Reading an antibody interface on a YCII-related domain

The site on this bacterial YCII-related domain-containing protein poses a mixed chemical problem: acidic side chains lie close to aromatic rings, greasy patches and a few basic groups. A binder must pair charges without burying like against like, and cover the rings without crowding them. The binder here is an antibody Fv with a heavy and a light chain, each numbered sequentially from its own first residue.

No binding has been measured: structures and outcomes alike are computed by a structure prediction model, and whether any design really binds is unknown. Each design below changes the parent, meaning the best design so far.

Target sequence: MAKAIKVSDLYSQPPGEFYLLYNLTMIIVLDRKITPEEFENAKEVYPDYIKTVVDTEKSVMAVGGEFHIDCEEALISQGSKLENLYGGGYRVSTKEVEYIAMSNFKPVLNKITYEVMDHEIRKKIYSLTKEYLEI

Starting antibody, the first parent: VH: QVKLQQSGAEFVKAGASVKLSCKTSGYITPDPYVHWVKQSPGQGLEWIGEIDLVAEVTNYNQKFKGKATLTVDKSSSTAYMHLNSLTSEDSAVYYCTSMLGKYNSWGQGTTVTVSS VL: DIELTQSPLSLPVSLGDQASISCTSSQSFLGSNGIIRLHWYLQKPGQSPKLLIYTVSNRDSGVPDRFSGSGSGTDFTLKISRVEAADLGIYFCSQRHLGLVTFGGGTKLEIK

Here is the predicted structure of the unmutated complex.
């Protein structure tokens, strides 16, 4: 059974055997609904919670891993602008969308809360998270 | 600069429960977790678990599932650890810490002494 | 599930000596972004642990440059080029992988 190269390899050191053998989590960048296999991988670190970062301009999101900053860096590496990125989460058992992450605190961009407060941005986060993660 | 202030020593009877507190102040990035660590007399450090101060997501060392319960009060920025069904093996110093690399900080520790 | 084994358990030194402490993991642990989350702490008597080195080789703010960390794969080393009295205490390595944290058993740095 061959193992796939993970999206997290976009941020890794130059490719090598260590990344293929030791990368047991992955950050998945979505522009479509997540597959069942990807969904289980996104839950590997936190079984009832998936960390999410949404690019509201490009309508893509990165999910999974241990830290929101890693999801954020995955999107930036694919051309997202920091000002369009918003962190949150998905509670698997309740199917609830959350709009709160430490990475949302970006004072240089006048973003001074951990929770996303803008109604239109929350609405977009909700719709993308439901479309891409609810299986 | 994160600062972690822990509650005072606890002297309790076997079979009882105890709730330890860890008040946080300052800015925590990029890892918002408060971790709890046990240090028994003359022994090393054991990770108990973590709680995200913002999202209230918990993650536990399997050894401590059922023994420890982590909660947070966001209005006071205080993390709590509840230890149930105490035995003499639970006598230890308990630390809270922000176990992030360059933002790491440790509380002063809370000694729990369980008597028979 | 990762076990960290430190050696030696006790390291007697004279002031001014070089010291070297080993931390060996039961398996490699690269994070999702390729970062190895291996950290070193010093615990002086009666105090909480304090961070010295994070992510293998990065000194925390205020840590003297006589402390250095290195390693890859499963083998990691903390070196102190010239031991001072303030350096005495117990050294711990730690790792974080897949949301789980473990500590090494500790190395006591003490005077001969």
């Amino acid at each position: 059974m061959a193992k796939a190269i993970k999206v997290s390899d976009l941020y890794s050191q130059p490719p090598g055997e260590f990344y293929l053998l030791y990368n047991l989590t992955m950050i998945i960048v979505l522009d479509r609904k997540i597959t069942p296999e990807e969904f289980e991988n996104a839950k590997e670190v936190y079984p009832d919670y998936i960390k999410t970062v949404v690019d509201t301009e490009k309508s893509v999101m990165a999910v999974g891993g241990e830290f929101h900053i890693d999801c954020e860096e995955a999107l930036i590496s694919q051309g997202s602008k920091l000002e369009n990125l918003y962190g949150g989460g998905y509670r698997v058992s309740t199917k609830e969308v959350e709009y709160i992450a430490m990475s949302n605190f970006k004072p240089v961009l006048n973003k001074i809360t951990y929770e996303v407060m803008d109604h239109e941005i929350r609405k977009k986060i909700y719709s993308l998270t439901k479309e891409y993660l609810e299986i | 600069q994160v600062k972690l202030q822990q509650s005072g020593a606890e002297f309790v009877k076997a079979g009882a429960s105890v709730k330890l507190s860890c008040k946080t102040s300052g800015y925590i990035t990029p890892d918002p977790y408060v971790h709890w660590v046990k240090q028994s007399p003359g022994q090393g450090l054991e990770w108990i678990g973590e709680i995200d101060l913002v999202a209230e997501v918990t993650n536990y060392n399997q050894k401590f599932k059922g023994k420890a319960t982590l909660t947070v009060d966001k209005s006071s920025s205080t993390a709590y650890m509840h230890l149930n069904s105490l035995t003499s093996e639970d006598s230890a110093v308990y630390y809270c810490t922000s176990m992030l690399g360059k933002y790491n900080s440790w509380g002063q520790g809370t000694t729990v002494t369980v008597s028979s | 599930d990762i076990e960290l084994t430190q050696s030696p358990l006790s390291l007697p030194v004279s002031l001014g000596d070089q010291a070297s402490i080993s931390c060996t993991s039961s398996q490699s642990f690269l994070g999702s972004n390729g970062i190895i989350r291996l950290h070193w702490y010093l615990q002086k008597p009666g105090q909480s642990p304090k961070l010295l080195i994070y992510t293998v080789s990065n000194r925390d703010s205020g840590v003297p440059d006589r402390f250095s960390g290195s390693g890859s794969g499963t083998d990691f080393t903390l070196k102190i080029s010239r031991v001072e009295a303030a350096d005495l205490g117990i050294y711990f390595c730690s790792q974080r992988h897949l949301g789980l944290v473990t500590f090494g058993g500790g190395t006591k740095l003490e005077i001969k």

1. The heavy chain takes Y33K in CDR-H1 and the light chain takes G34K in CDR-L1. What do two new lysines do?
Result: the design is predicted to bind far worse, so the parent stays. Heavy Y33 hydrogen-bonds to the target's Y46 and K51 and lies against Y46; light G34 only grazes Q13 and Y19. With both lysines, the model finds no pose it trusts. A likely reason is that K33 gives up an aromatic ring and brings positive charge towards the target's K51.

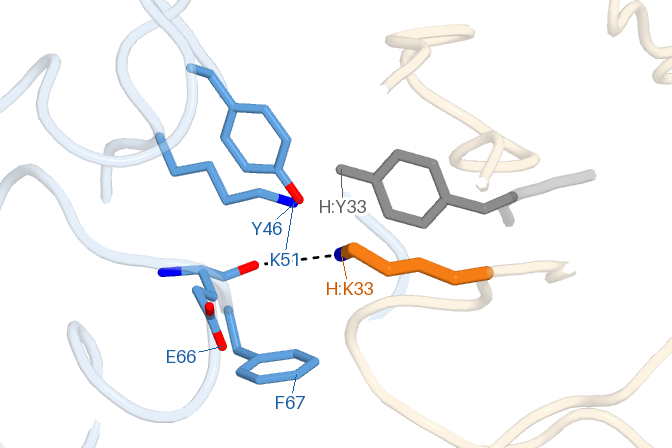
Close-up of heavy Y33K, with the old side chain gray, the new one orange and target residues Y46, K51, E66 and F67 blue. In every panel, a dashed line is a polar contact in that particular model; only those that persist from model to model count as bonds in the text.

2. Heavy Y33K returns, now with heavy V54Y in CDR-H2. How does this pair fare?
Result: strongly deleterious, by prediction, and the parent is kept. V54 is a small greasy contact for the target's I100, A101, M102 and Y114, and no reliable placement emerges for either new side chain. Tyrosine may be too bulky for V54's place, but K33 is present too, so the blame cannot be divided.

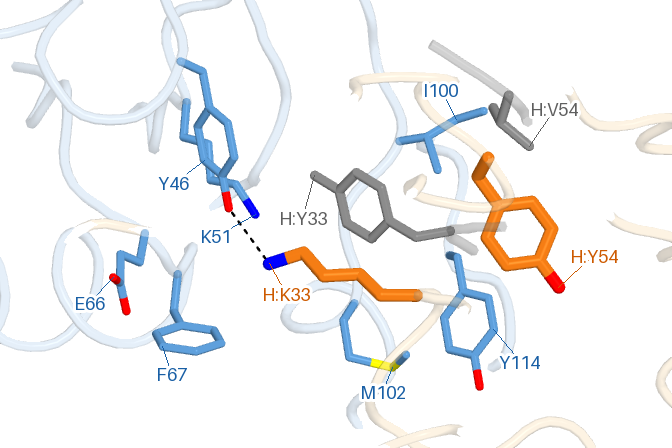
Close-up of heavy Y33K and V54Y with target residues Y46, K51, E66, F67, I100, M102 and Y114.

3. Three heavy-chain replacements come together: D31V in CDR-H1, and A55G and E56D in CDR-H2. What is the combined effect?
Result: the design is expected to be hurt badly; the parent is unchanged. D31 rests on the target's F67, A55 covers Y49 and bonds through its backbone to R91, and E56 merely brushes R91. The predicted complex becomes too uncertain to read new contacts. Glycine has no side chain to cover Y49, which may contribute, though three changes are mixed here.

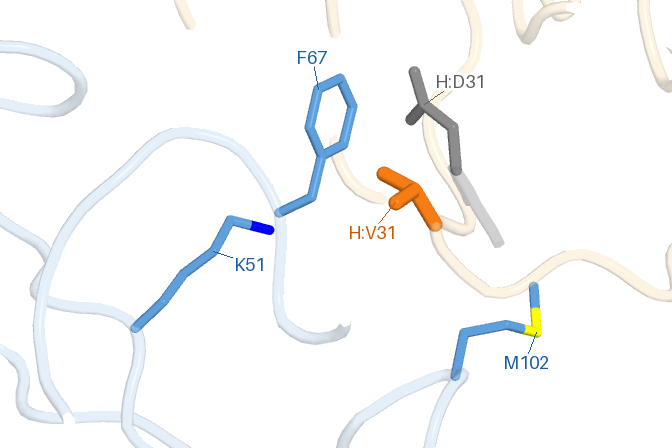
Close-up of heavy D31V, the variant laid onto the parent's pose, with target residues K51, F67 and M102.

4. Heavy D52G in CDR-H2 joins light L98I in CDR-L3. Does the interface tolerate both?
Result: it is predicted to bind far worse, and the parent remains. D52 sits at the edge of the target's K51, while L98 hydrogen-bonds to E66 through its backbone. Neither replacement can be placed with confidence. Glycine removes a negative charge near a lysine, a plausible cost, but the design cannot separate it from L98I.

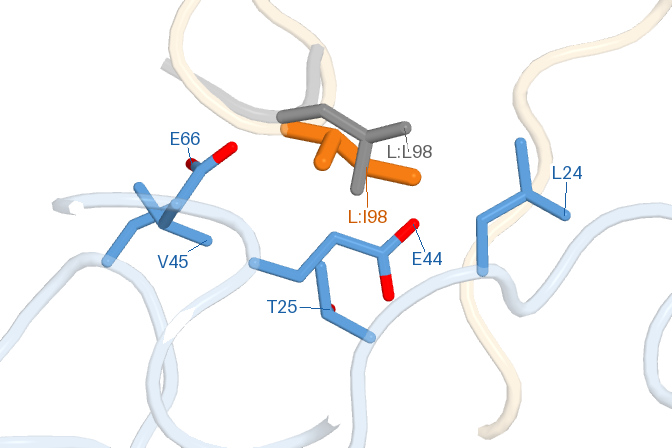
Close-up of light L98I, the variant laid onto the parent's pose, with target residues L24, T25, E44, V45 and E66.

5. Heavy Y27W in CDR-H1 is combined with light R37D in CDR-L1 and light L98V in CDR-L3. What follows?
Result: a large deleterious effect is predicted, so the parent carries on. Y27 makes slight contact with the target's Y114. R37 forms a salt bridge with E66 and lies over F67, and L98 again offers its backbone bond to E66. The new contacts cannot be resolved. R37D probably matters, since it swaps an attraction to E66 for a repulsion.

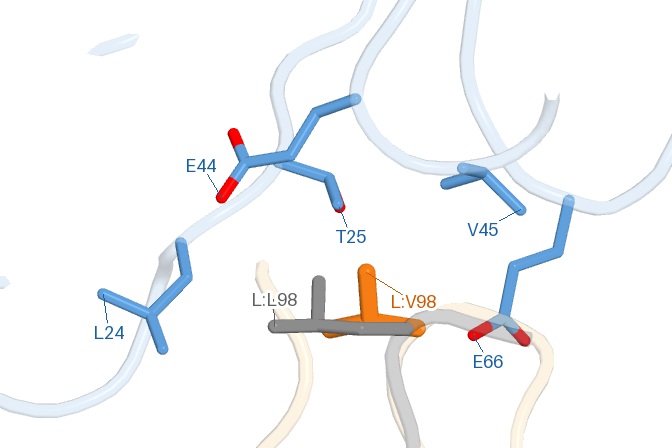
Close-up of light L98V, the variant laid onto the parent's pose, with target residues L24, T25, E44, V45 and E66.

6. The light chain takes L30F in CDR-L1 and G99V in CDR-L3. Is extra bulk accepted?
Result: this design is predicted to bind worse, and the parent holds. L30 leans on the target's Y19, and G99 hydrogen-bonds to E66 through its backbone. The model gives no dependable view of F30 or V99. Adding a side chain at G99 may crowd this close backbone contact, although L30F could also contribute.

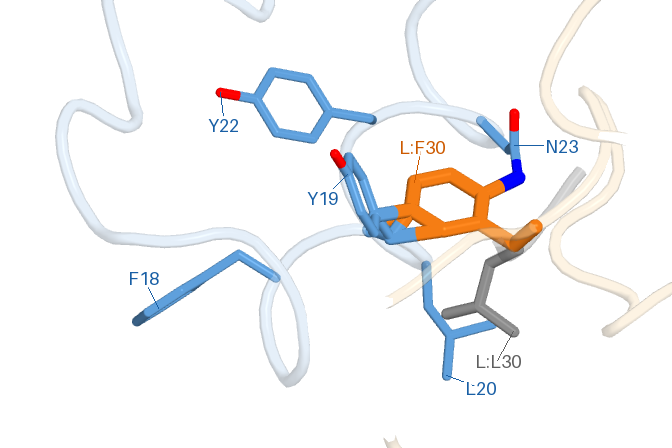
Close-up of light L30F with target residues F18, Y19, L20, Y22 and N23.

7. Light S28E in CDR-L1 accompanies light G99R in CDR-L3. Does added charge change the picture?
Result: strongly deleterious, as modelled; the parent stands. S28 has no steady contact with the target, whereas G99 has its backbone bond to E66. With E28 and R99, confidence in the pose is lost. Arginine's charge should suit E66, so its size at a glycine position is the likelier problem, with S28E's share unknown.

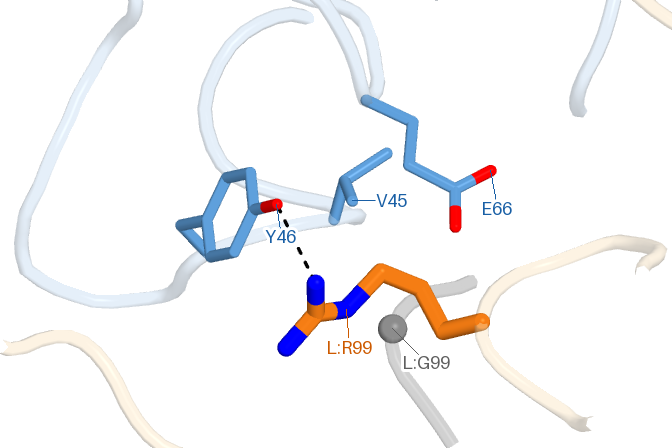
Close-up of light G99R with target residues V45, Y46 and E66.

8. Heavy D52R in CDR-H2 is tried with light L30N in CDR-L1. What does reversing the charge at 52 bring?
Result: the design is expected to fare far worse, leaving the parent in place. D52 lies near the target's K51, and L30 covers Y19. No firm contacts are predicted for the replacements. R52 would set positive charge against K51, a reasonable explanation, while L30N also trades a greasy side chain for a polar one.

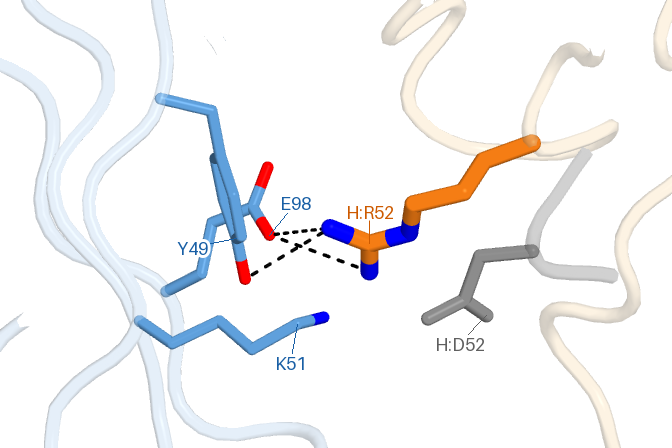
Close-up of heavy D52R with target residues Y49, K51 and E98.

9. Two CDR-H2 replacements in the heavy chain, A55N and V57L, are made together. How do they score as a pair?
Result: beneficial, by prediction; this design becomes the new parent, carrying N55 and L57. A55's packing on the target's Y49 and backbone bond to R91 give way to hydrogen bonds from N55 to Y49 and to the backbone of I100. L57 still covers Y46 and Y49, as V57 does. Light S32 now meets M26 and light L98 meets E44, while heavy Y33 no longer packs on Y46. The new polar bonds may help, but the pair is not separated.

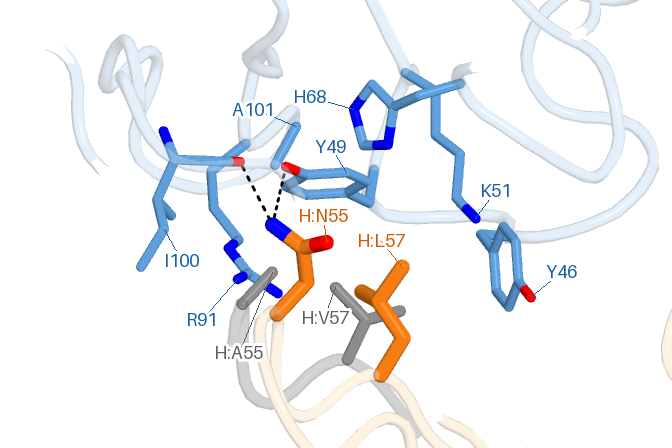
Close-up of heavy A55N and V57L with target residues Y46, Y49, K51, H68, R91, I100 and A101.

10. Heavy N55V in CDR-H2 is paired with light R96K in CDR-L3. Can these side chains be exchanged?
Result: about neutral, by prediction, so the parent is retained. V55 packs on the target's Y49 but loses N55's hydrogen bonds to Y49 and I100. K96 keeps the salt bridge with E66 but not the packing on F67. The pose shifts: heavy P30 reaches V7 and L10, and heavy D52 forms a salt bridge with K51, while light L98 loses M26 and its backbone bond to E66. Gains and losses may simply balance.

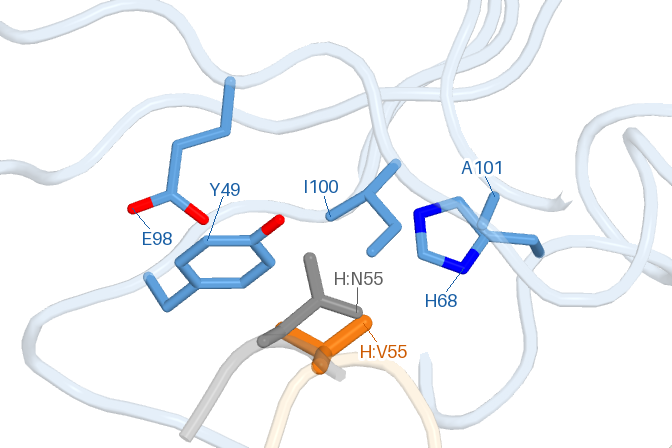
Close-up of heavy N55V with target residues Y49, H68, E98, I100 and A101.

11. The heavy chain takes I28M in CDR-H1 and L57I in CDR-H2. Do these greasy-for-greasy swaps matter?
Result: the design is predicted to bind worse, and the parent is kept. M28 skims the target's M102 just as I28 does, and I57 still packs on Y46 and Y49. N55 adds packing on Y49 and a backbone bond to R91, and light R96 adds a bond to Y46; light S32 loses M26. These contacts do not explain the decline.

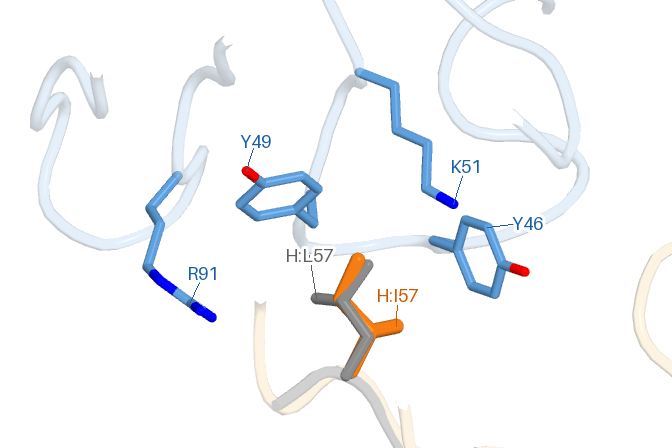
Close-up of heavy L57I with target residues Y46, Y49, K51 and R91.

12. Heavy Y33H in CDR-H1 comes with heavy N55V in CDR-H2. What does histidine do at 33?
Result: little net change is predicted; this neutral design does not replace the parent. H33 keeps the hydrogen bond to the target's Y46 and the packing on F67 but drops the bond to K51. V55 keeps only packing on Y49. In a shifted pose, heavy D52 gains a salt bridge with K51 and light L98 loses M26. The new charge pair may offset the lost bonds.

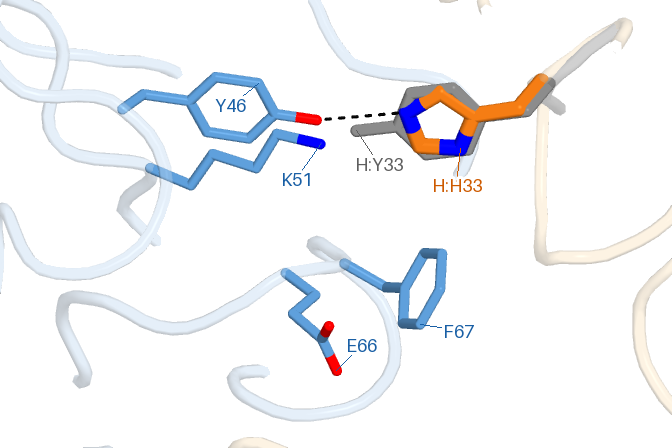
Close-up of heavy Y33H, the old binder laid onto the new pose, with target residues Y46, K51, E66 and F67.

13. Heavy Y33H appears again, this time beside heavy P30K, also in CDR-H1. Where does this leave the design?
Result: it is predicted to bind better and becomes the parent, with K30 and H33. P30 only skims the target's M102, whereas K30 packs on I69. H33 again keeps Y46 and F67 and gives up K51, which D52 now engages in a salt bridge. Light L30 gains Y22, while light N33 loses its hydrogen bond to D70. The D52 pairing may help, but the two replacements' shares are unknown.

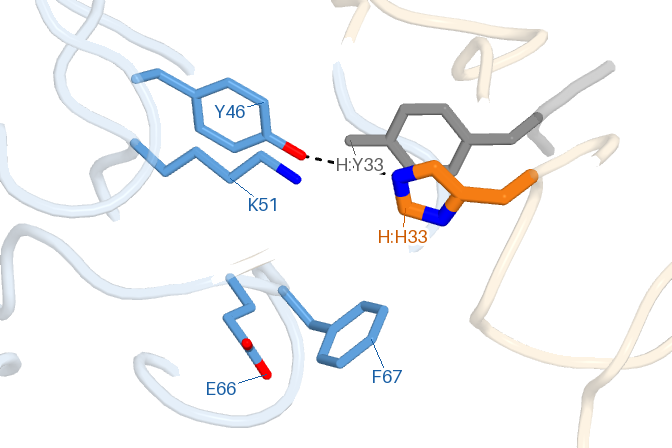
Close-up of heavy Y33H with target residues Y46, K51, E66 and F67.

14. Heavy T29S and K30T in CDR-H1 join light N58K in CDR-L2. How does this trio perform?
Result: the trio is expected to help, and S29, T30 and K58 pass into the new parent. S29 packs on the target's S103, where T29 only grazes M102. T30 keeps K30's contact with I69. Light K58, like N58, has no steady contact. As the pose shifts, heavy Y27 packs on M102 and light N33 recovers its bond to D70, while light L30 leaves Y22. Closer CDR-H1 packing is a possible reason, not an isolated one.

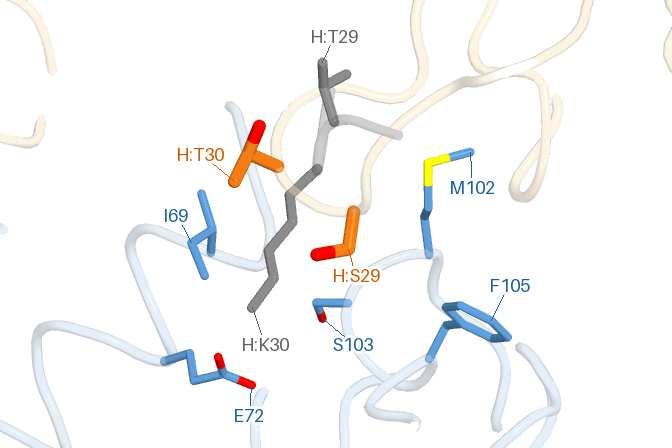
Close-up of heavy K30T and T29S with target residues I69, E72, M102, S103 and F105.

15. Heavy E50G in CDR-H2 is made with light H97L in CDR-L3. What happens at these peripheral positions?
Result: deleterious, by prediction, and the parent stays. E50 loses its slight touch on the target's Y46, and residue 97 moves from the edge of E66 to the edge of N23. Heavy N59 gains a hydrogen bond to the backbone of V45, but light N33 no longer packs on D70 and light L98 loses its backbone bond to E66. Those light-chain losses may outweigh the gain.

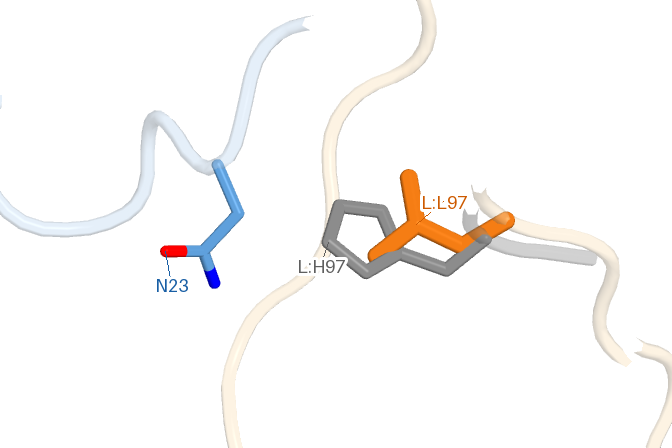
Close-up of light H97L, the old binder laid onto the new pose, with target residue N23.

16. Heavy D31V in CDR-H1 is combined with light L30H in CDR-L1. Does the interface adapt?
Result: the design is predicted to bind worse, so the parent is unchanged. D31 packs on the target's F67; V31 just reaches M102, although heavy P32 moves onto F67. Light L30 has no steady contact in this parent, and H30 only skims L24 and M26. Losing D31's contact may matter, but L30H is not excluded.

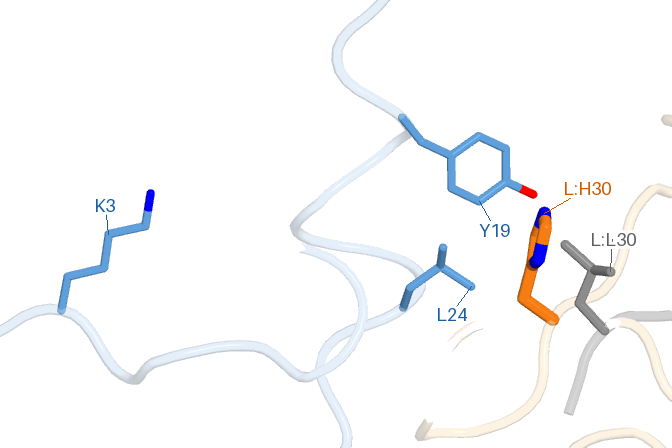
Close-up of light L30H with target residues K3, Y19 and L24.

17. Heavy K102P in CDR-H3 is paired with light H97L in CDR-L3. What does this combination do?
Result: it is expected to hurt, and the parent is retained. Neither K102 nor P102 steadily contacts the target, and residue 97 stays at the edge of E66 as histidine or leucine. The contacts offer no explanation.

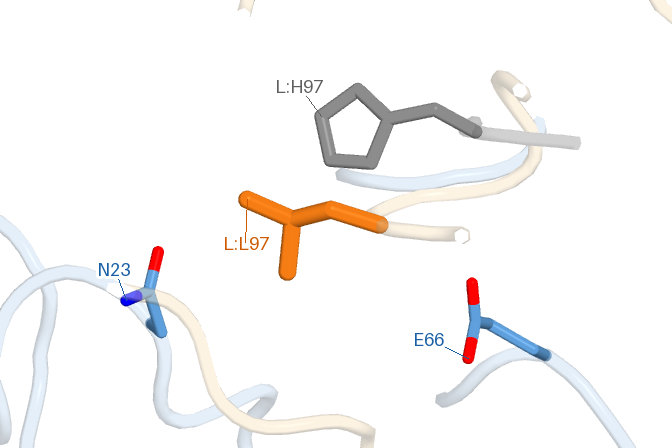
Close-up of light H97L with target residues N23 and E66.

The overall best is the design from paragraph 14, predicted to bind far better than the starting antibody. It carries heavy S29, T30, H33, N55 and L57, and light K58.

Final antibody: VH: QVKLQQSGAEFVKAGASVKLSCKTSGYISTDPHVHWVKQSPGQGLEWIGEIDLVNELTNYNQKFKGKATLTVDKSSSTAYMHLNSLTSEDSAVYYCTSMLGKYNSWGQGTTVTVSS VL: DIELTQSPLSLPVSLGDQASISCTSSQSFLGSNGIIRLHWYLQKPGQSPKLLIYTVSKRDSGVPDRFSGSGSGTDFTLKISRVEAADLGIYFCSQRHLGLVTFGGGTKLEIK

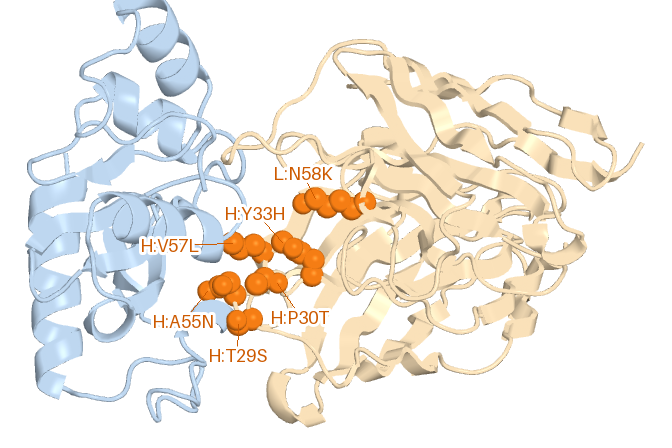
The whole final complex, target pale blue and binder pale orange, with side chains that differ from the start as orange spheres.

What does this target want from a binder? The predictions favor a heavy chain that covers the target's aromatic and greasy surface. Position 33 suits an aromatic side chain that can hydrogen-bond to Y46: tyrosine and histidine both serve, while both designs with lysine do far worse. At 52, aspartate can pair with K51; the designs with glycine or arginine fare badly. V54 fits the greasy patch from I100 to Y114. Position 55 can use asparagine's hydrogen bonds, though valine appears in two neutral designs. Leucine at 57 accompanies a gain, and isoleucine a loss that the contacts leave unexplained. In CDR-H1, S29 and T30 add light packing, and D31 is best left alone, since both designs with valine there are worse.

The light chain should answer the acidic side of the site. R37 and R96 bring positive charge and cover to E66 and F67, with lysine at 96 perhaps tolerable. N33 serves D70. L98 and G99 hold E66 through their backbones, and every design altering either one does worse. H97 also looks worth keeping, for reasons the contacts do not show. Avoid positive charge facing K51, negative charge facing E66, and bulk at G99. Most of these replacements were tested in company, so each lesson is a lead rather than a proven rule.